A tyrosine in a loop near the target's C terminus marks this site, lying against both helices of a 63-residue minibinder. The target is a MarR family DNA-binding transcriptional regulator from Bacillales, possibly a single domain of it.

Target sequence: MRTPRGSRIARNQRLQEGAKPMAKERLPKPIYEQLAYFRYQIRKFIRFSEEAARSKGLTPQYHQLMLSIMGFPGREHATPKELAERLQITPNSCIELIQRCEELDLVQRFPNPNDRRSIFIRLTDAAKEILEELSEIHMEELKRAGLLEFKDYSHLDSNEA

Starting binder: SEDEELLGDLFGDILKLAMFIAAAGQRVAATGSPEDIEELRRLKREFRRLIRIFRRVWRRRRQ

Co-folded model of the target and the binder:
């Protein structure tokens, strides 16, 4: 969309005349397309993931809890507070989710050796096996969809600015 | 146009790198290992390279 040349009255007169480009520059259409495509790709991948979890007999939330535990940075266990943050759910909802997964033998609790008032959550061996299968399926989909690939821009490096 | 399509491609790959950098940063915070630090640095170098190319193509497109 071009800048309205006849919109001098529609904008503050001082800003339109002396303003720096920061106030008037519009994003190119391909940037809007990439923002939309990013959300579309995420939604498609999430939908794929939910279907894959259900194909293994897992509710998608159980799969997400399992992945958040195994994928926790630097360790294979986490506290309920840390997991609630990773999942972007309330602490109460996270505790309920952990309880349901514990009842299904997907997770287990163990004491934090550095803070006896807190509990770590880890995967059972059964859950690790299920998660490994799902993770392989997800990696194949990321590869098939080109989500882990980058284009080659080396031909543009010579225009050193 | 070719420059607009290139800006789209660059922007998409910059978004991917930003996500990888965030994850690598979290791992550095957790482990502090030399290997994790070097991977974060590698990703940041590539990110800065793509940003420089993006800015150059952006300026070229406006002309």
């Amino acid at each position: 969309m071009r800048t309205p040349r006849g919109s001098r009255i529609a904008r503050n007169q001082r800003l339109q005349e002396g303003a720096k480009p920061m106030a008037k520059e519009r994003l190119p259409k391909p940037i809007y397309e990439q923002l939309a495509y990013f959300r579309y790709q995420i939604r498609k991948f999430i939908r794929f993931s939910e279907e894959a979890a259900r194909s293994k007999g897992l509710t998608p939330q159980y799969h997400q809890l399992m992945l958040s535990i195994m994928g926790f940075p630097g360790r294979e266990h986490a506290t309920p507070k840390e997991l609630a943050e990773r999942l972007q759910i309330t602490p109460n909802s996270c505790i309920e989710l952990i309880q349901r997964c514990e009842e299904l033998d997907l997770v287990q609790r163990f004491p934090n050796p550095n803070d006896r008032r807190s509990i770590f959550i880890r995967l059972t061996d059964a859950a690790k096996e299920i998660l490994e299968e799902l993770s392989e399926i997800h990696m194949e989909e990321l590869k098939r969809a080109g989500l882990l690939e980058f284009k080659d821009y080396s031909h543009l490096d010579s225009n050193e600015a | 146009s070719e420059d607009e399509e290139l800006l789209g491609d660059l922007f998409g790959d910059i978004l991917k790198l930003a996500m990888f950098i965030a994850a690598a940063g979290q791992r550095v915070a957790a482990t502090g290992s030399p290997e994790d630090i070097e991977e974060l640095r590698r990703l940041k170098r590539e990110f800065r390279r793509l940003i420089r190319i993006f800015r150059r193509v952006w300026r070229r497109r406006r002309q």

Nothing here is measured in a lab: every structure and every outcome comes from a computational prediction.

That tyrosine is target Y153. Mutations are always in the binder, and target residues are labelled as such. Each design is built from and compared with the reference, the best design so far, which is initially the starting binder.

What happens with E to D at position 4 and D to N at position 13? E4 rests on target P30. D13 lies against target F150 and Y153, hydrogen bonding to that tyrosine and to the target K151 backbone.

Prediction: The design is predicted to bind worse and cannot be placed reliably on the target. Asparagine lacks aspartate's charge and replaces an acceptor with a donor, which may disturb those hydrogen bonds, though neither mutation is isolated.

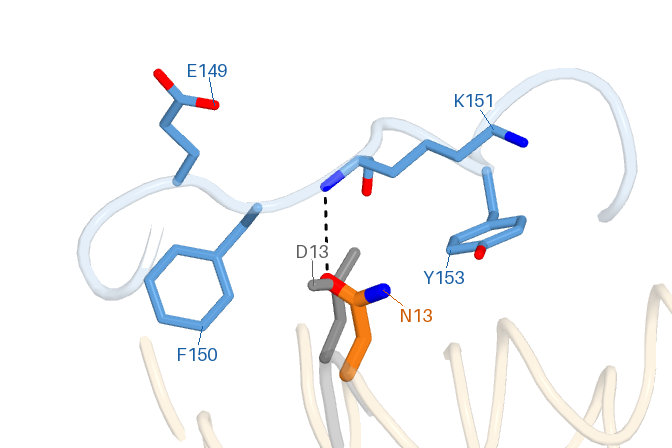
D to N at position 13, with the old side chain gray, the new one orange, and target F150, K151 and Y153 blue. In every panel, a dashed line is a polar contact in that particular model; the description keeps to bonds found in a majority of the models.

What follows from E to G at position 4, L to F at position 6 and G to D at position 12? E4 meets target P30, L6 contacts target Y153 and L156, and G12 grazes target Q34.

Prediction: Predicted binding is greatly reduced, and the pose is uncertain. Glycine could loosen the first helix, phenylalanine could crowd the target loop, or aspartate could bring charge into a tight space.

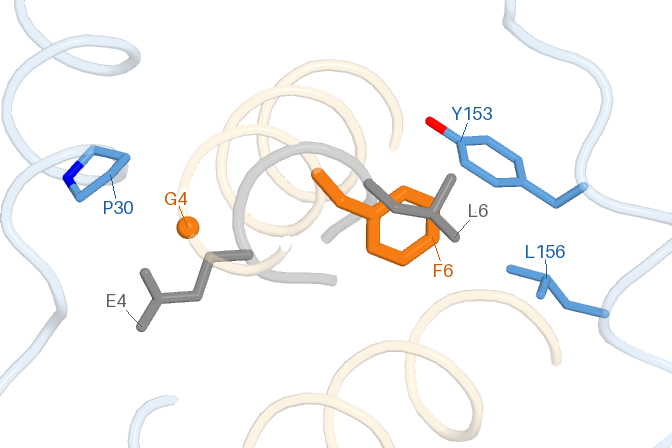
L to F at position 6 and E to G at position 4, with target P30, Y153 and L156.

How do F to N at position 11 and K to V at position 16 fare? F11 covers target I31, Q34 and L35. K16 runs along target L147 and F150 and hydrogen bonds to the backbone of target G146 and E149.

Prediction: The pair is strongly disfavored by the calculation, which finds no dependable pose. Valine cannot make lysine's side-chain hydrogen bonds, a plausible cause, although N11 may contribute.

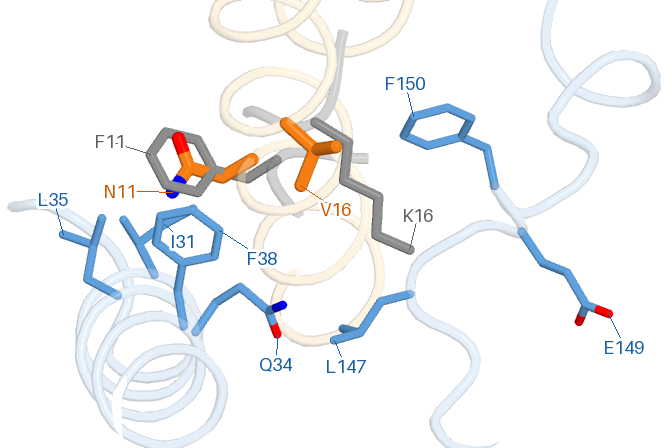
K to V at position 16 and F to N at position 11, with target Q34, L35, E149 and F150.

What about L to R at position 7, L to I at position 50 and R to E at position 56? L7 brushes target P28 and I31, L50 leans on target Y153, and R56 hydrogen bonds to the target L156 backbone.

Prediction: The modelled interaction gets weaker, leaving no trustworthy contacts to inspect. Arginine may suit the nonpolar surroundings of position 7 poorly, and glutamate cannot replace R56 as a hydrogen bond donor.

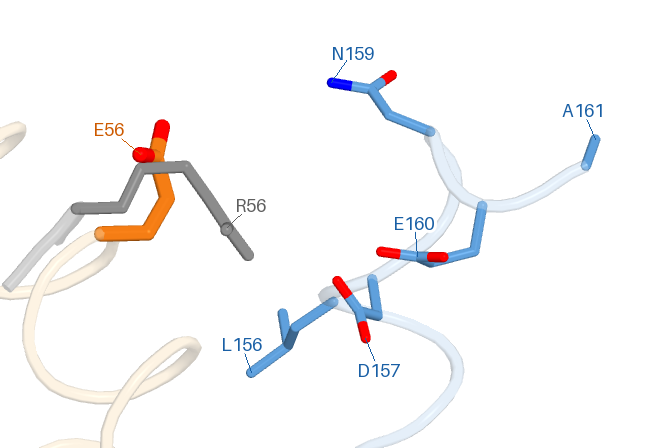
R to E at position 56, with target L156 and D157.

What comes of F to L at position 20 and F to I at position 54? F20 touches target F150, and F54 touches target I31.

Prediction: The mutations are predicted to destabilize the complex. L20 still reaches target F150, but I54 has no lasting contact, suggesting that position 54 needs the reach of its ring.

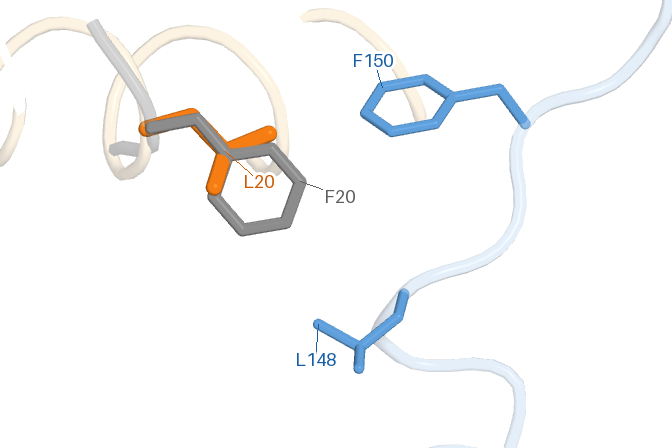
F to L at position 20, with target L148 and F150.

What is the effect of F to T at position 11 and R to W at position 61? F11 sits against target I31, Q34 and L35, and R61 against target P28.

Prediction: This design is predicted to bind better and becomes the reference. T11 retains only target Q34, while W61 rests on target P28. An indole face suits a proline ring, which may explain the gain, but the two effects cannot be separated.

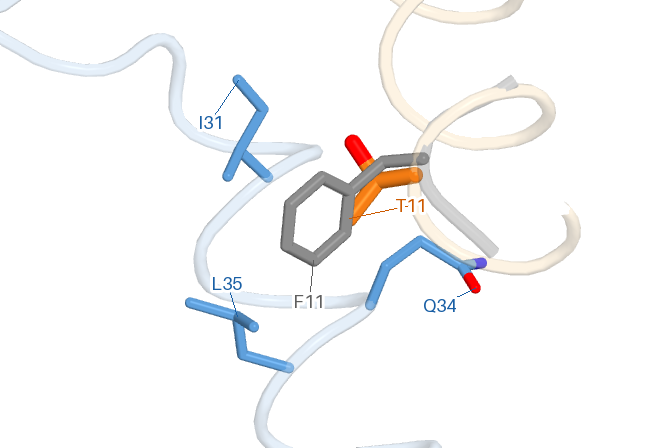
F to T at position 11, with target I31, Q34 and L35.

What happens with E to A at position 4, E to Q at position 5 and L to Q at position 15? E4 contacts target P30, E5 has no consistent partner, and L15 contacts target F38.

Prediction: Predicted binding is essentially unchanged, so the reference stays. A4 and Q15 keep the same partners, and Q5 skims target P30. Elsewhere T11 gains target L35 while Q26 leaves target P73, changes that may cancel.

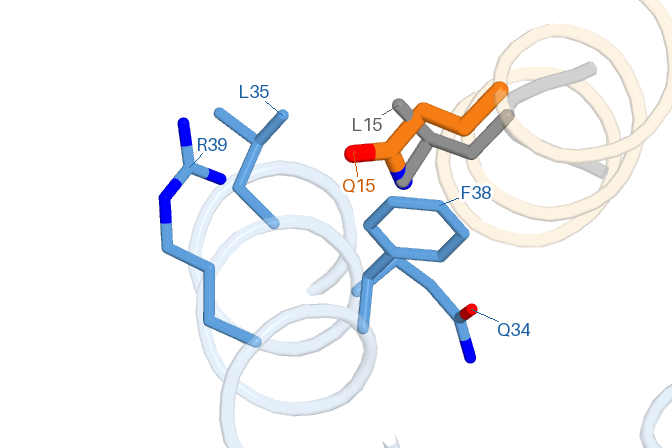
L to Q at position 15, with target Q34, L35 and F38.

How do L to Y at position 7, G to A at position 8 and R to W at position 49 fare? L7 meets target P28, G8 grazes target P30 and Q34, and R49 forms a salt bridge with target D157.

Prediction: The design is predicted to bind far worse. Yet Y7 contacts target P28, P30 and I31, and W49 contacts target Y153, S154 and D157, hydrogen bonding to the aspartate. Losing the R49 salt bridge and the one from D9 to target K151 may matter, but R52 now pairs with target D157, so the contacts explain the drop poorly.

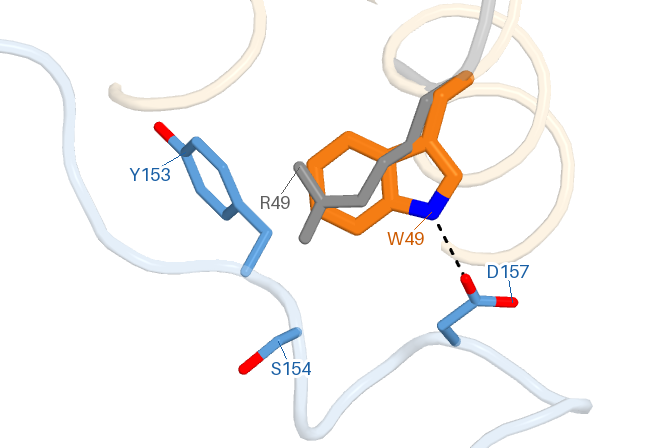
R to W at position 49, with target Y153, S154 and D157.

What follows from L to M at position 6, D to S at position 13 and R to M at position 55? L6 touches target L156, D13 hydrogen bonds to target K151 and Y153, and R55 has no regular contact.

Prediction: The modelled interaction gets much weaker, and no reliable pose emerges. Both replacements of D13 accompany this kind of result, suggesting that its carboxylate anchors the target loop.

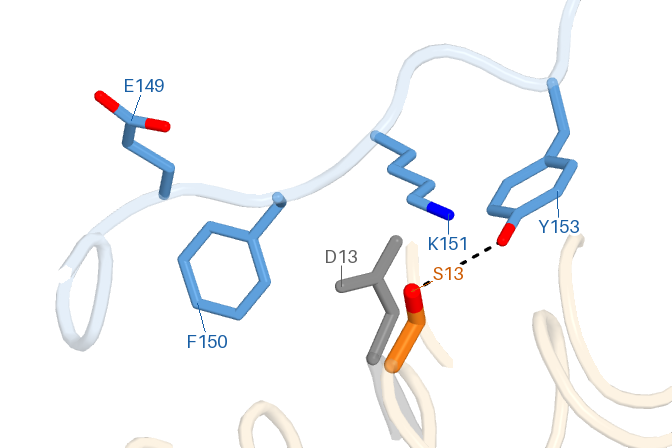
D to S at position 13, with target F150, K151 and Y153.

What about G to L at position 12, Q to E at position 26 and F to L at position 47? G12 just reaches target Q34, Q26 rests on target P73 and hydrogen bonds to target R86, and F47 has no steady partner.

Prediction: The set is predicted to stabilize the complex and is carried forward. L12 spreads over target Q34, Y37 and F38, while E26 keeps target P73 and forms a salt bridge with target R86. Added nonpolar burial and charge pairing could both contribute.

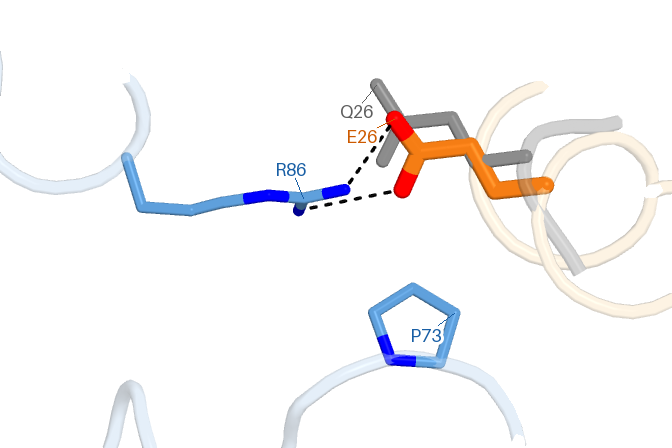
Q to E at position 26, with target P73 and R86.

What comes of L to K at position 12 and R to V at position 56? L12 covers target Q34, Y37 and F38, and R56 bonds to the target L156 backbone.

Prediction: Predicted binding is sharply reduced. K12 keeps target Q34 but loses the aromatic rings, and V56 has no stable contact. Lysine probably suits this aromatic patch poorly, and the missing backbone bond may add to the cost.

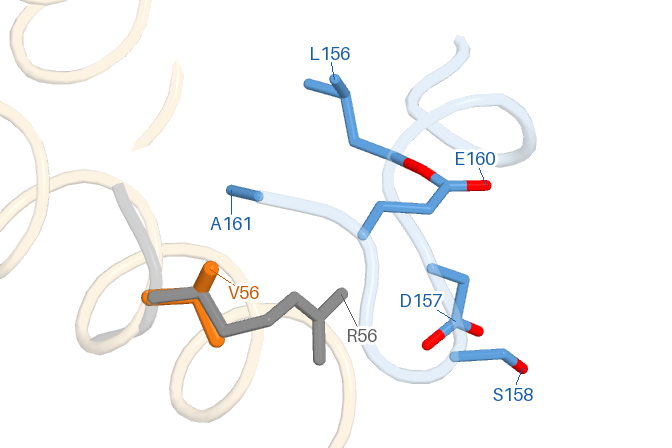
R to V at position 56, with target L156 and D157.

What is the effect of L to Q at position 15 and L to H at position 40? L15 leans on target F38, while L40 makes no sustained target contact.

Prediction: The design is favored by the calculation and becomes the reference. Q15 contacts target L35 and F38 and hydrogen bonds to the target Q34 backbone, while H40 stays unengaged. The earlier Q15 design lacks this bond, so glutamine's value may depend on its surroundings, perhaps L12. An indirect effect of H40 remains possible.

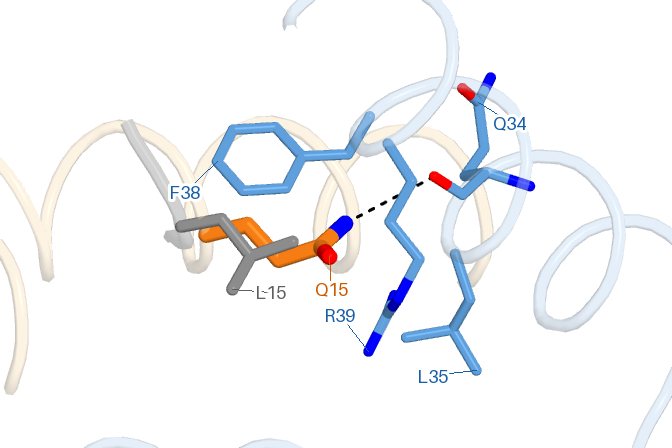
L to Q at position 15, with target Q34, L35, F38 and R39.

How do Q to Y at position 15 and E to L at position 26 fare? Q15 bonds to the target Q34 backbone beside target L35 and F38. E26 touches target P73 and pairs with target R86.

Prediction: This design is predicted to bind worse. Y15 keeps the packing without the hydrogen bond, L26 only skims its partners, and L12 loses target Y37. Greater hydrophobic bulk apparently does not repay the lost polar interactions.

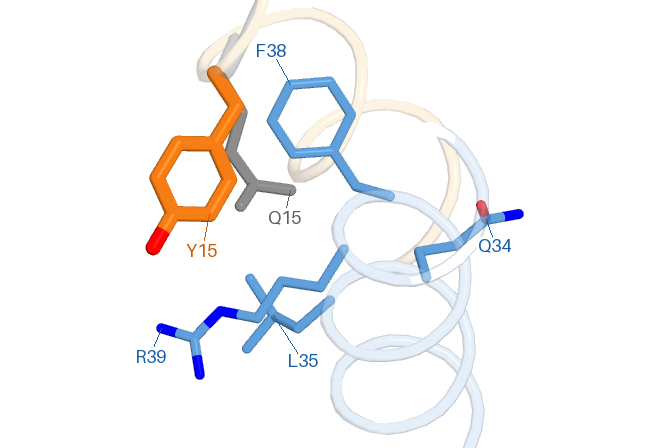
Q to Y at position 15, with target Q34, L35 and F38.

What happens with E to A at position 4 and I to V at position 21? E4 lies against target P28 and P30, and I21 has no persistent contact.

Prediction: The modelled interaction stays about the same, and the reference is kept. A4 still meets target P30, while K16 loses its bond to target G146. The charge at position 4 seems dispensable.

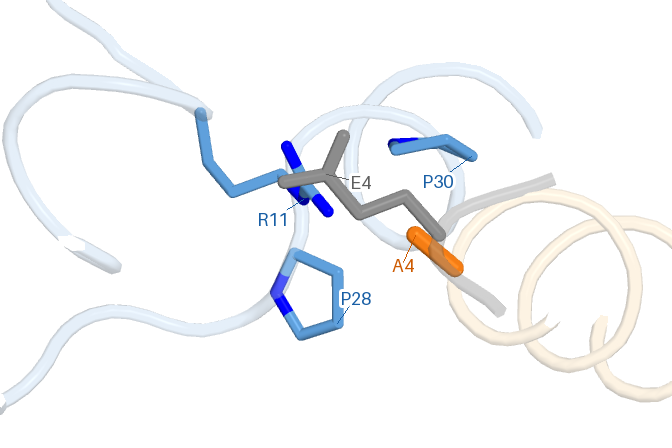
E to A at position 4, with target P28 and P30.

What follows from E to A at position 4, V to A at position 28 and W to L at position 58? E4 contacts target P28 and P30, V28 has no regular partner, and W58 contacts target L27 and P28.

Prediction: Predicted binding is improved, and all three mutations enter the reference. A4 keeps both prolines, A28 remains unengaged, and L58 merely brushes target P28. Elsewhere, L6 now packs against target Y153, L7 against target P28 and R49 against target D157. Since A4 appears in neutral designs too, the smaller residues at 58 or 28 may be what lets the binder settle.

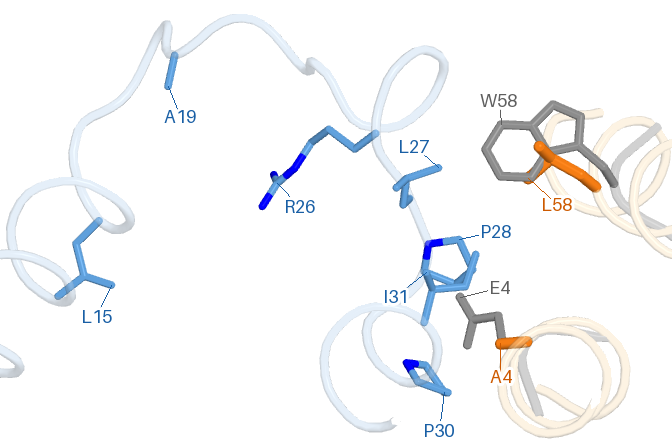
W to L at position 58 and E to A at position 4, with target L27, P28 and P30.

What about L to F at position 7, L to F at position 17 and F to L at position 54? L7 touches target P28 and I31, L17 target F150, and F54 target I31.

Prediction: The set is predicted to destabilize the complex severely. F17 keeps its partner, but F7 loses target P28, L54 loses target I31, and A4 leaves both prolines. Swapping ring and leucine around target I31 probably spoils a shape-specific fit.

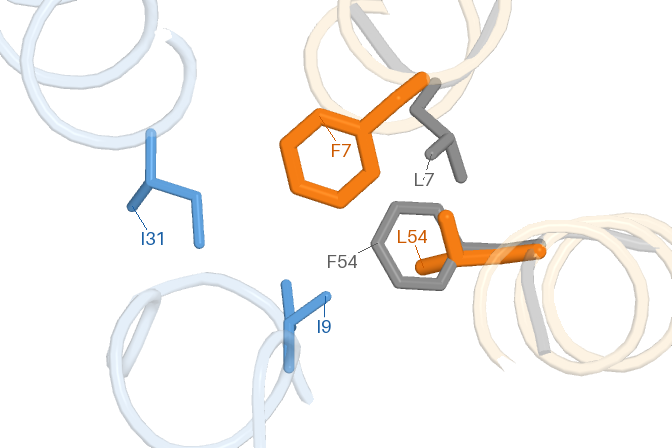
L to F at position 7 and F to L at position 54, with target I9 and I31 and the old binder overlaid on the new pose.

What comes of E to N at position 26, T to V at position 31 and R to D at position 62? E26 engages target P73 and R86, T31 grazes target G74, and R62 hydrogen bonds to the target K24 backbone.

Prediction: The modelled interaction gets weaker. V31 gains target P73, but N26 offers target R86 only a hydrogen bond, and D62 hardly reaches target K24. The lost salt bridge and backbone bond are likely causes.

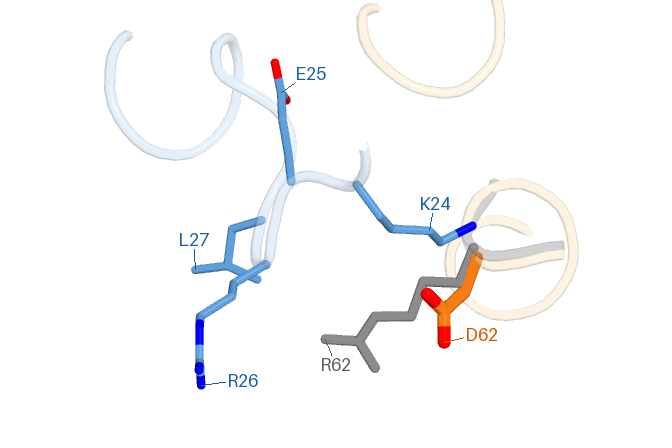
R to D at position 62, with target K24, E25 and R26.

What is the effect of L to F at position 7 and D to Y at position 9? L7 sits on target P28 and I31. D9 forms a salt bridge with target K151 and a backbone hydrogen bond to target Y153.

Prediction: The pair is heavily disfavored by the calculation. F7 holds no steady contact, Y9 keeps its partners without the salt bridge, and Q15 loses its bond to target Q34. Both mutations may contribute, and again an aromatic residue at position 7 accompanies a large loss.

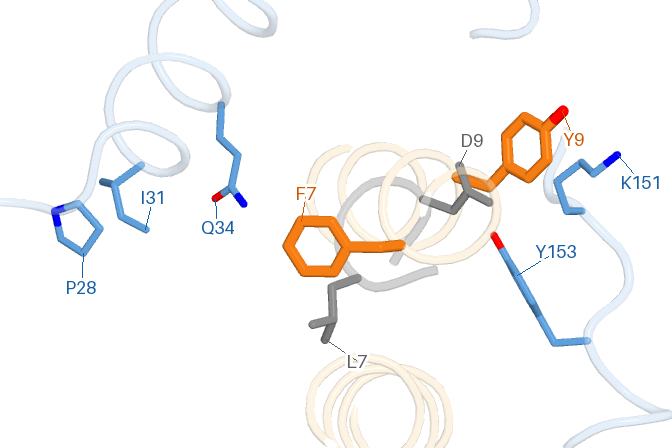
D to Y at position 9 and L to F at position 7, with target P28, I31, K151 and Y153.

The best design overall is the one that introduces A4, A28 and L58, while inheriting T11, L12, Q15, E26, H40, L47 and W61. It is predicted to bind far better than the start, with a confidently modelled interface.

Final binder: SEDAELLGDLTLDIQKLAMFIAAAGERAAATGSPEDIEEHRRLKRELRRLIRIFRRVLRRWRQ

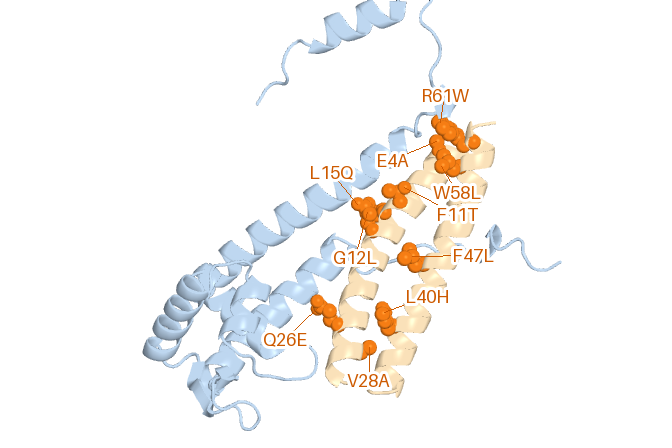
The whole final complex, with the target pale blue, the binder pale orange and side chains that differ from the start as orange spheres.

Because the mutations come in groups, preferences at single positions are inferences. Along the target loop around Y153, the predictions favor precise polar contacts: D13 for target K151 and Y153, D9 for the charge of target K151, R49 for target D157, and long donors, K16 and R56, for the loop's backbone. Nonpolar L6, L10, L17, F20, L50 and I53 cover target F150, Y153 and L156.

On the target helix, the predictions favor leucine at 12 against target Y37 and F38, hydrogen-bonding glutamine at 15, and leucine at 7 with phenylalanine at 54 around target I31. At the edges they favor glutamate at 26 facing target R86, tryptophan at 61 over target P28 and arginine at 62, while positions 4, 11 and 58 accept smaller side chains. They disfavor designs that replace D13, put an aromatic residue or arginine at 7, place charge at 12, shrink F54, or remove the salt bridges and backbone hydrogen bonds described here.